Side-chain changes in a minibinder against penicillinase repressor

The target was penicillinase repressor from Eubacteriales, possibly a single domain of the full protein. The site was largely helical. It combined a hydrophobic stretch, including target residues V97, F100, L101, F104 and L118, with the aromatic Y4, Y5 and Y12 and the acidic E77, D78 and D123. All structures and outcomes described here came from computation, and none was measured.

Target sequence: MNSYYGLSEIEYELMQLFWQSDKELFFAEIVRYCNEQKGHDWAQTTIHTYLSRLIQKNVLTSSRKGYKRSYKAKVSEDELSGIWANKFIETSYENSVTKFLVSFTKKTKLSKEEIDHLHQFLDEQLPNDDSSI

Starting binder sequence: SPLSNATPAEREEAERVVERIIAVIERQLRESKNLSLLEKARLRVMAQIGTIIVERLDLDPSLLTELERLRERINQ

In silico complex, binder last:
Amino acid sequence: MNSYYGLSEIEYELMQLFWQSDKELFFAEIVRYCNEQKGHDWAQTTIHTYLSRLIQKNVLTSSRKGYKRSYKAKVSEDELSGIWANKFIETSYENSVTKFLVSFTKKTKLSKEEIDHLHQFLDEQLPNDDSSI
Amino acid sequence: SPLSNATPAEREEAERVVERIIAVIERQLRESKNLSLLEKARLRVMAQIGTIIVERLDLDPSLLTELERLRERINQ
């Protein structure tokens, strides 16, 4: 289930590393984070596959620094949430906020139950695919 | 775009919807001690939907200020 702006849980975990970093990271630093700090037991080829998927999703970018590649977030989490929100409206409501508003205003109460219904409503409007793991 | 053709009544309804979005996020932030990463991500998307509504319908800009403040609080 890709519940994090179209990212899987593992992809989201990796992006948190980049969003928290003050600098670009080399592959060895990313491997250390995954396997030493987070306790995963991933082959380096598996980590490279995750990084390639994040680049293909346009959330991560890389640059050559001599013999090595450095990686950094291409967008902030705030920017990514906005991109996903626009995609949600475009795909689910034909780029029509009016249709979204009609569906949303059917709720009449602002309670803890309404919060849960809103979360469920948003989840039901977006397709999820967690097959990347 | 259907958004650019909103009537004054539709704009007023949209402002009420955005105000409800703001209230839902504020309540969740105030009442929940341990929001999960997933719950925070969903609140961020909700705040961004509110922002899209305000921007596309040219609604009261004070609503954008409130939504930006909420996103900052979610990110804490």
């Amino acid at each position: 289930m890709n519940s994090y702006y179209g990212l899987s849980e593992i992809e989201y975990e990796l992006m948190q590393l980049f969003w928290q970093s003050d600098k670009e990271l080399f592959f060895a630093e990313i491997v250390r984070y995954c396997n030493e700090q987070k306790g995963h037991d991933w082959a380096q080829t598996t980590i490279h596959t995750y990084l390639s998927r994040l680049i293909q999703k346009n959330v991560l970018t890389s640059s050559r620094k001599g013999y090595k590649r450095s990686y950094k977030a291409k967008v902030s989490e705030d920017e990514l949430s906005g991109i996903w929100a626009n995609k949600f409206i475009e795909t689910s409501y034909e780029n029509s906020v009016t249709k979204f508003l009609v569906s949303f205003t059917k709720k009449t109460k602002l309670s803890k139950e309404e919060i849960d219904h809103l979360h469920q409503f948003l989840d039901e409007q977006l397709p999820n695919d967690d097959s990347s793991i | 775009s259907p958004l650019s053709n909103a009537t004054p009544a539709e704009r007023e309804e949209a402002e009420r919807v955005v105000e409800r979005i703001i209230a839902v996020i504020e309540r969740q932030l105030r009442e929940s001690k341990n929001l999960s990463l997933l719950e925070k991500a969903r609140l961020r998307v909700m705040a961004q939907i509110g922002t899209i509504i305000v921007e596309r319908l040219d609604l009261d800009p004070s609503l954008l200020t409130e939504l930006e403040r909420l996103r900052e609080r979610i990110n804490q």

The binder had 76 residues and three helices, with the first two supplying most of the interface. Each round mutated the best design so far, called the parent, and was compared with it.

Round 1 changed M to F at position 46, in helix 2, and the variant beat the parent on predicted affinity. The methionine had packed against target L118, whereas the phenylalanine reached both L118 and F104. A broad, rigid ring probably filled this hydrophobic space better, although a few contacts were lost elsewhere. The variant became the parent.

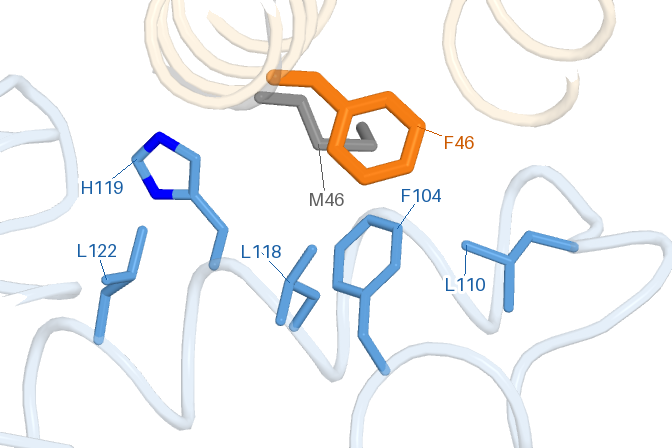
M to F at binder position 46 near target F104, L118 and L122, with the old side chain gray, the new one orange and target residues blue. Each close-up shows one of several predicted models, with close polar atoms joined by dashes; some don't hold up in repeat predictions, and the text doesn't count them.

Round 2 changed I to E at position 21, in helix 1, and predicted binding dropped sharply. The isoleucine had rested against target F104, but the glutamate made no lasting contact. The likely cost was trading a hydrophobic contact for a charge beside an aromatic ring. The parent was kept.

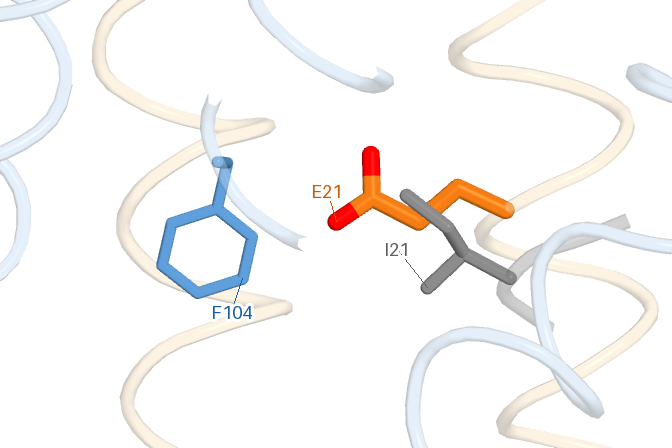
I to E at binder position 21, beside target F104.

Round 3 combined V to A at position 17, Q to A at position 48 and R to V at position 56. The calculations indicated that this set strongly disfavored complex formation, and they gave no reliable pose. In the parent, binder V17 on helix 1 packed against target L101. On helix 2, Q48 hydrogen-bonded to target D78 and S81, while R56 hydrogen-bonded to target N86 and formed a salt bridge with E90. All three side chains were shortened together, so none could be blamed alone, and none was carried forward.

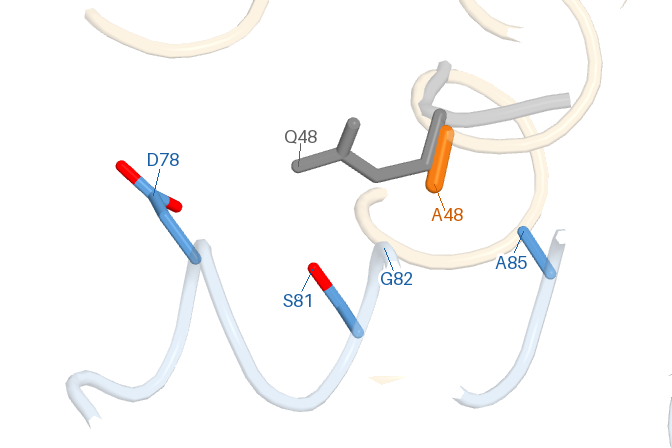
Q to A at binder position 48, laid onto the parent's pose near target D78, S81, G82 and A85.

Round 4 changed P to F at position 2, in the N-terminal loop, and predicted affinity fell. The proline had packed against target N95, while the phenylalanine only grazed S96. This polar edge apparently offered the ring little to lie against, and the proline stayed.

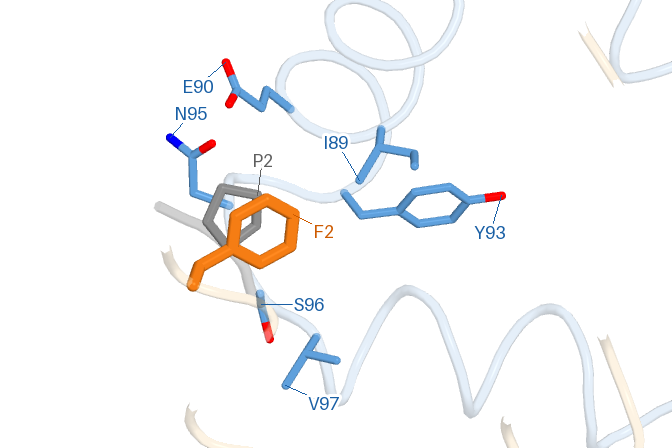
P to F at binder position 2, near target N95 and S96.

Round 5 combined E to T at position 10, Q to E at position 28 and R to T at position 42, and the variant was expected to bind much worse. On helix 1, binder E10 had packed against target V97 and hydrogen-bonded to T98, and Q28 had packed against target I115. Neither replacement held a contact. On helix 2, the threonine at 42 kept the arginine's contact with target H119 and added L118. The helix 1 losses were a plausible cause, though not an isolated one, and the set was dropped.

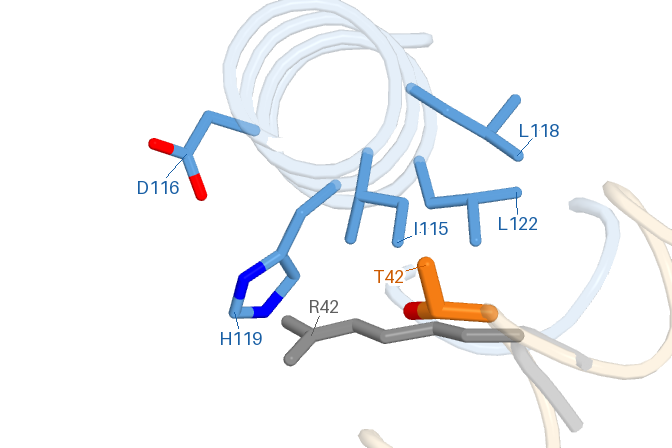
R to T at binder position 42, near target L118 and H119.

Round 6 combined L to D at position 3, Q to I at position 28 and E to R at position 39, and the variant came out ahead on predicted affinity. In the binder's loop, L3 had packed against target I89. The aspartate instead hydrogen-bonded to target S96, T98 and the backbone of V97, as suits a short carboxylate at the start of a target helix. The isoleucine at 28 kept the contact with target I115, now with a fully nonpolar side chain. On helix 2, binder E39 had only brushed target K112, whereas the arginine packed against and hydrogen-bonded to H119. The pose also shifted, so the credit could not be divided. All three mutations entered the parent.

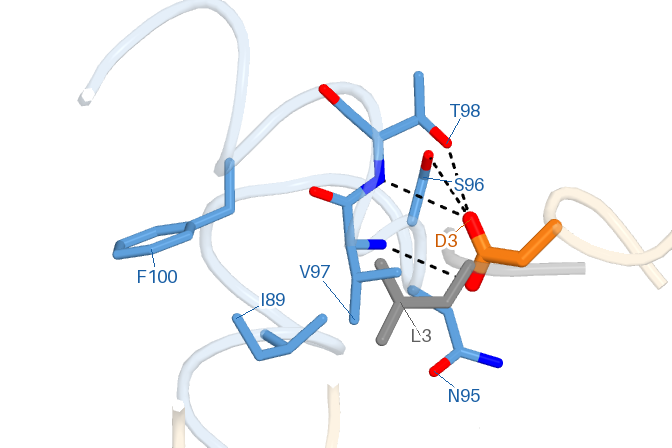
L to D at binder position 3, near target I89, S96, V97 and T98.

Round 7 changed L to I at position 57, in helix 2, and predicted binding was far weaker. The leucine had packed against target V97, but the variant could not be placed with confidence. Branching closer to the backbone may have disturbed the helix or its fit, although the contacts did not explain so large an effect. The leucine stayed.

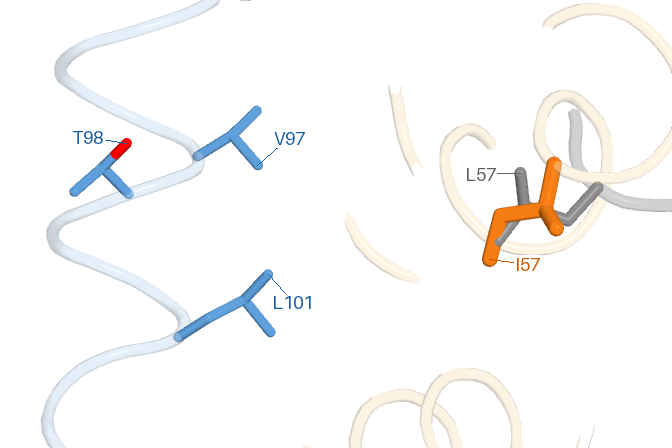
L to I at binder position 57, near target V97, T98 and L101.

Round 8 changed R to E at position 44, in helix 2, which strongly disfavored the modelled complex and left no dependable pose. The arginine had hydrogen-bonded to target Y5 and formed a salt bridge with E77. Reversing the charge presumably replaced that attraction with repulsion from target E77 and nearby D78. The parent stood.

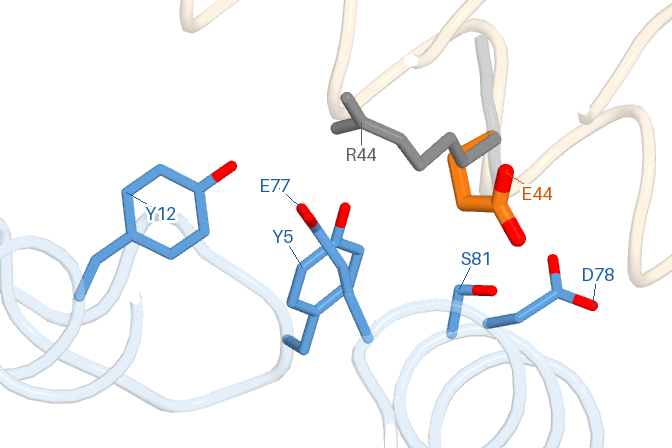
R to E at binder position 44, laid onto the parent's pose near target Y5, E77 and D78.

Round 9 combined V to I at position 24, F to Y at position 46 and I to E at position 52. Predicted affinity fell steeply, again without a trustworthy pose. In the parent, binder V24 had packed against target L110, F46 against target F104, L118 and L122, and I52 against target A85 and N86. Burying a hydroxyl or a carboxylate could have been costly, as could the extra bulk at 24, but these effects were not separated. The set was discarded.

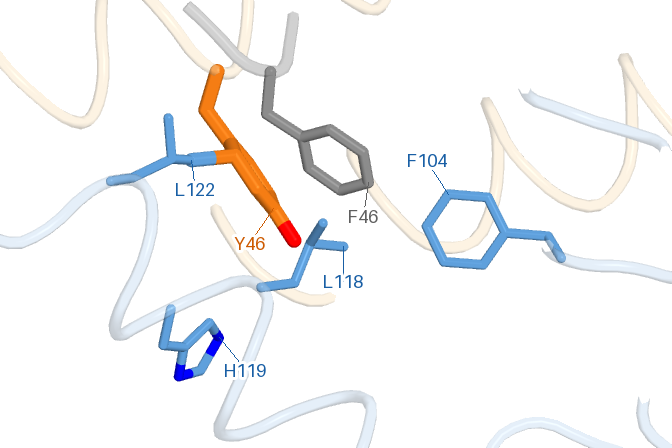
F to Y at binder position 46, near target F104, L118 and L122.

Round 10 combined A to E at position 14, L to P at position 37 and L to F at position 57, and the variant was expected to bind far less well. Position 14, on helix 1, went from grazing target L101 to grazing T98. Position 37, on helix 2, traded packing against target Y12 for a faint touch on Y4. The phenylalanine at 57 lost target V97, and binder D3 lost its hydrogen bonds to target S96 and V97. The parent was retained.

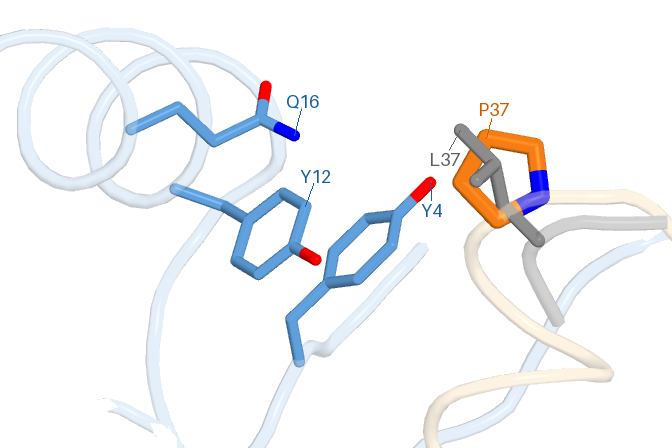
L to P at binder position 37, one of three mutations in this variant, near target Y4, Y12 and Q16.

Round 11 changed L to P at position 37 alone, and the variant roughly tied with the parent on predicted affinity. The proline only skimmed target Y4 and Y12, and binder R71, on helix 3, lost its salt bridge to target D78. Neither that bridge nor the leucine's packing seemed essential, which pointed to position 14, position 57 or the combination as the trouble in round 10. The proline was not adopted.

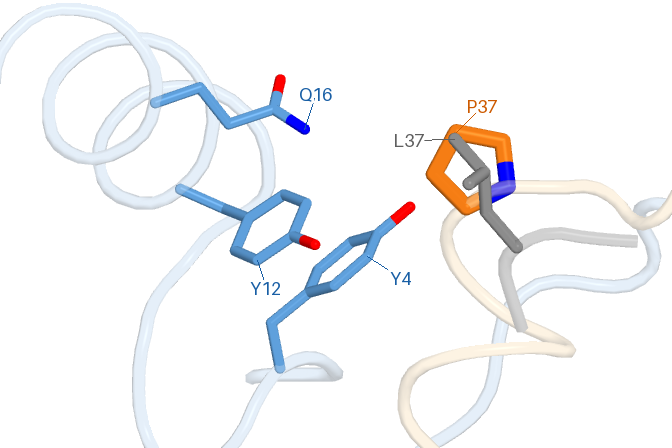
L to P at binder position 37 as a single mutation, near target Y4, Y12 and Q16.

Round 12 changed I to A at position 53, in helix 2, and predicted binding went up. The isoleucine had touched target V97, F100 and L101, and the alanine kept only V97. Elsewhere, however, binder F46 gained target F100, V17 gained target T105, and R44 gained a hydrogen bond to target Y12. The smaller side chain may have let the surrounding helices settle more closely onto the target. This variant became the parent.

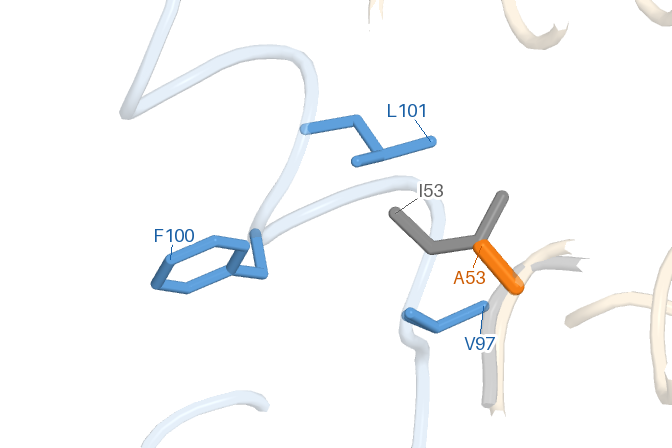
I to A at binder position 53, near target V97, F100 and L101.

Round 13 changed Q to S at position 48, which the calculations found about neutral for complex formation. The serine kept the hydrogen bond to target S81 but gave up the glutamine's bonds to D78 and its packing on S81 and G82. Binder N75 picked up a hydrogen bond to target D78, perhaps compensating, while R71 lost its salt bridge there. The glutamine was retained.

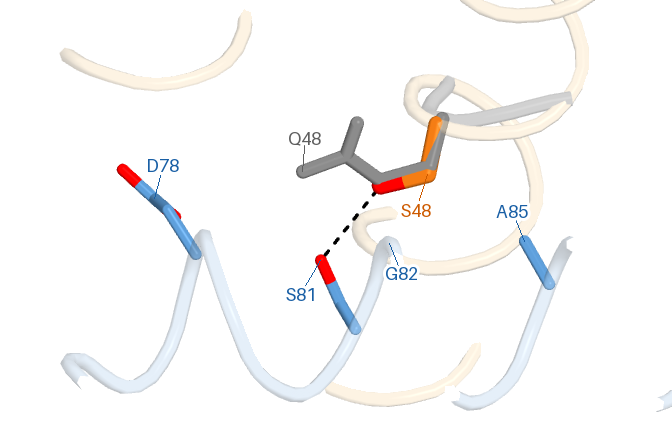
Q to S at binder position 48, near target D78, S81 and G82.

Round 14 combined D to E at position 3, V to I at position 17 and I to F at position 21, and predicted affinity declined. The glutamate preserved the aspartate's contacts with target S96, V97 and T98. The isoleucine at 17 kept target L101 and T105 but lost F104, while the phenylalanine at 21 kept F104 and added F100. Crowding was possible, but the contacts offered no clear explanation. The parent was unchanged.

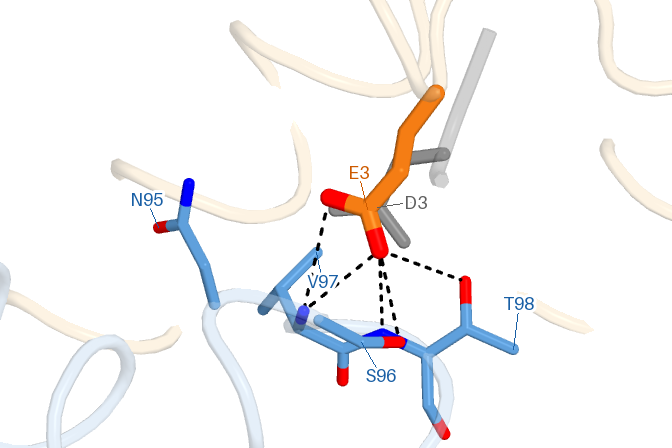
D to E at binder position 3, near target S96, V97 and T98.

Round 15 combined V to S at position 45, Q to F at position 48 and A to I at position 53, all in helix 2, and the variant was expected to bind much more weakly. The valine had packed against target Y5, W84, A85 and L126, of which the serine kept only W84. The phenylalanine lay against target S81, G82 and A85 without the glutamine's hydrogen bonds. The isoleucine regained target F100 and L101 but reversed the favorable mutation of round 12. Each could have contributed, and none was kept.

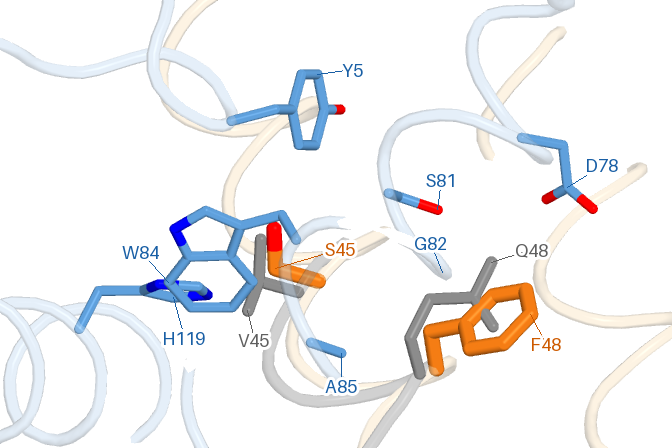
V to S at binder position 45 and Q to F at position 48, near target Y5, D78, S81, W84 and A85.

Round 16 combined D to N at position 3, V to L at position 24 and A to L at position 41, and the variant lost to the parent on predicted affinity. The asparagine held none of the aspartate's contacts with target S96, V97 and T98, suggesting that the charge mattered there. The leucine at 24 kept target L118 and exchanged L110 for F104. The leucine at 41, on helix 2, added target Y12 to Y4 and Y5. The lost hydrogen bonds were a likely but unproven cause, and the parent remained.

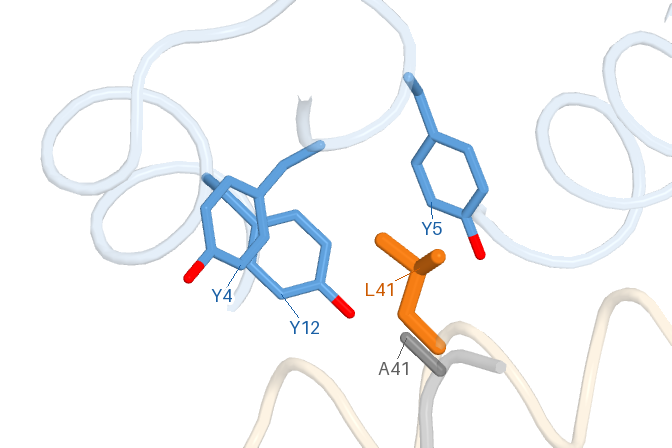
A to L at binder position 41, near target Y4, Y5 and Y12.

The best design overall was the one from round 12, carrying D3, I28, R39, F46 and A53. It was predicted to bind far better than the starting design, with a confidently modelled interface.

Final binder sequence: SPDSNATPAEREEAERVVERIIAVIERILRESKNLSLLRKARLRVFAQIGTIAVERLDLDPSLLTELERLRERINQ

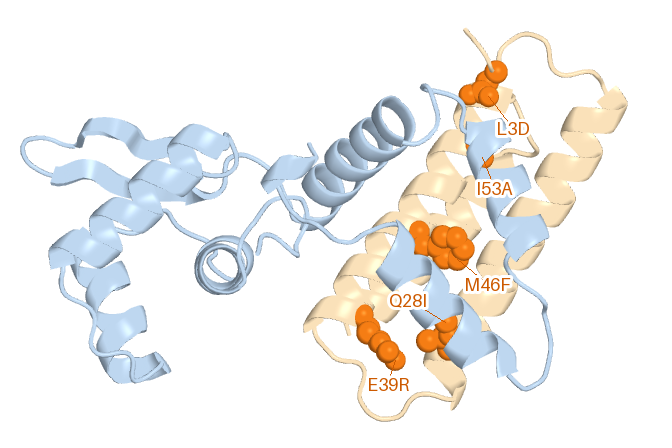
The final complex, with the target pale blue, the binder pale orange and the side chains that differ from the start shown as orange spheres.

The predictions favored a hydrophobic center with well-matched polar groups around it. Single mutations gave the clearest guidance: phenylalanine at binder position 46 against target F104 and L118, a nonpolar residue at 21 against target F104, and arginine at 44 facing target E77. They also favored a small residue at 53 and leucine at 57, both beside target V97, and proline over phenylalanine at 2. Combined mutations gave more tentative support to a carboxylate at 3 for target S96 and T98, isoleucine at 28 for target I115, arginine at 39 near target H119 and D123, and nonpolar packing at 17, 24, 45 and 52. Position 37 tolerated proline and position 48 tolerated serine. The predictions argued against placing charge on the hydrophobic patch, facing target E77 with an acid, or assuming that a larger side chain with more contacts would bind better.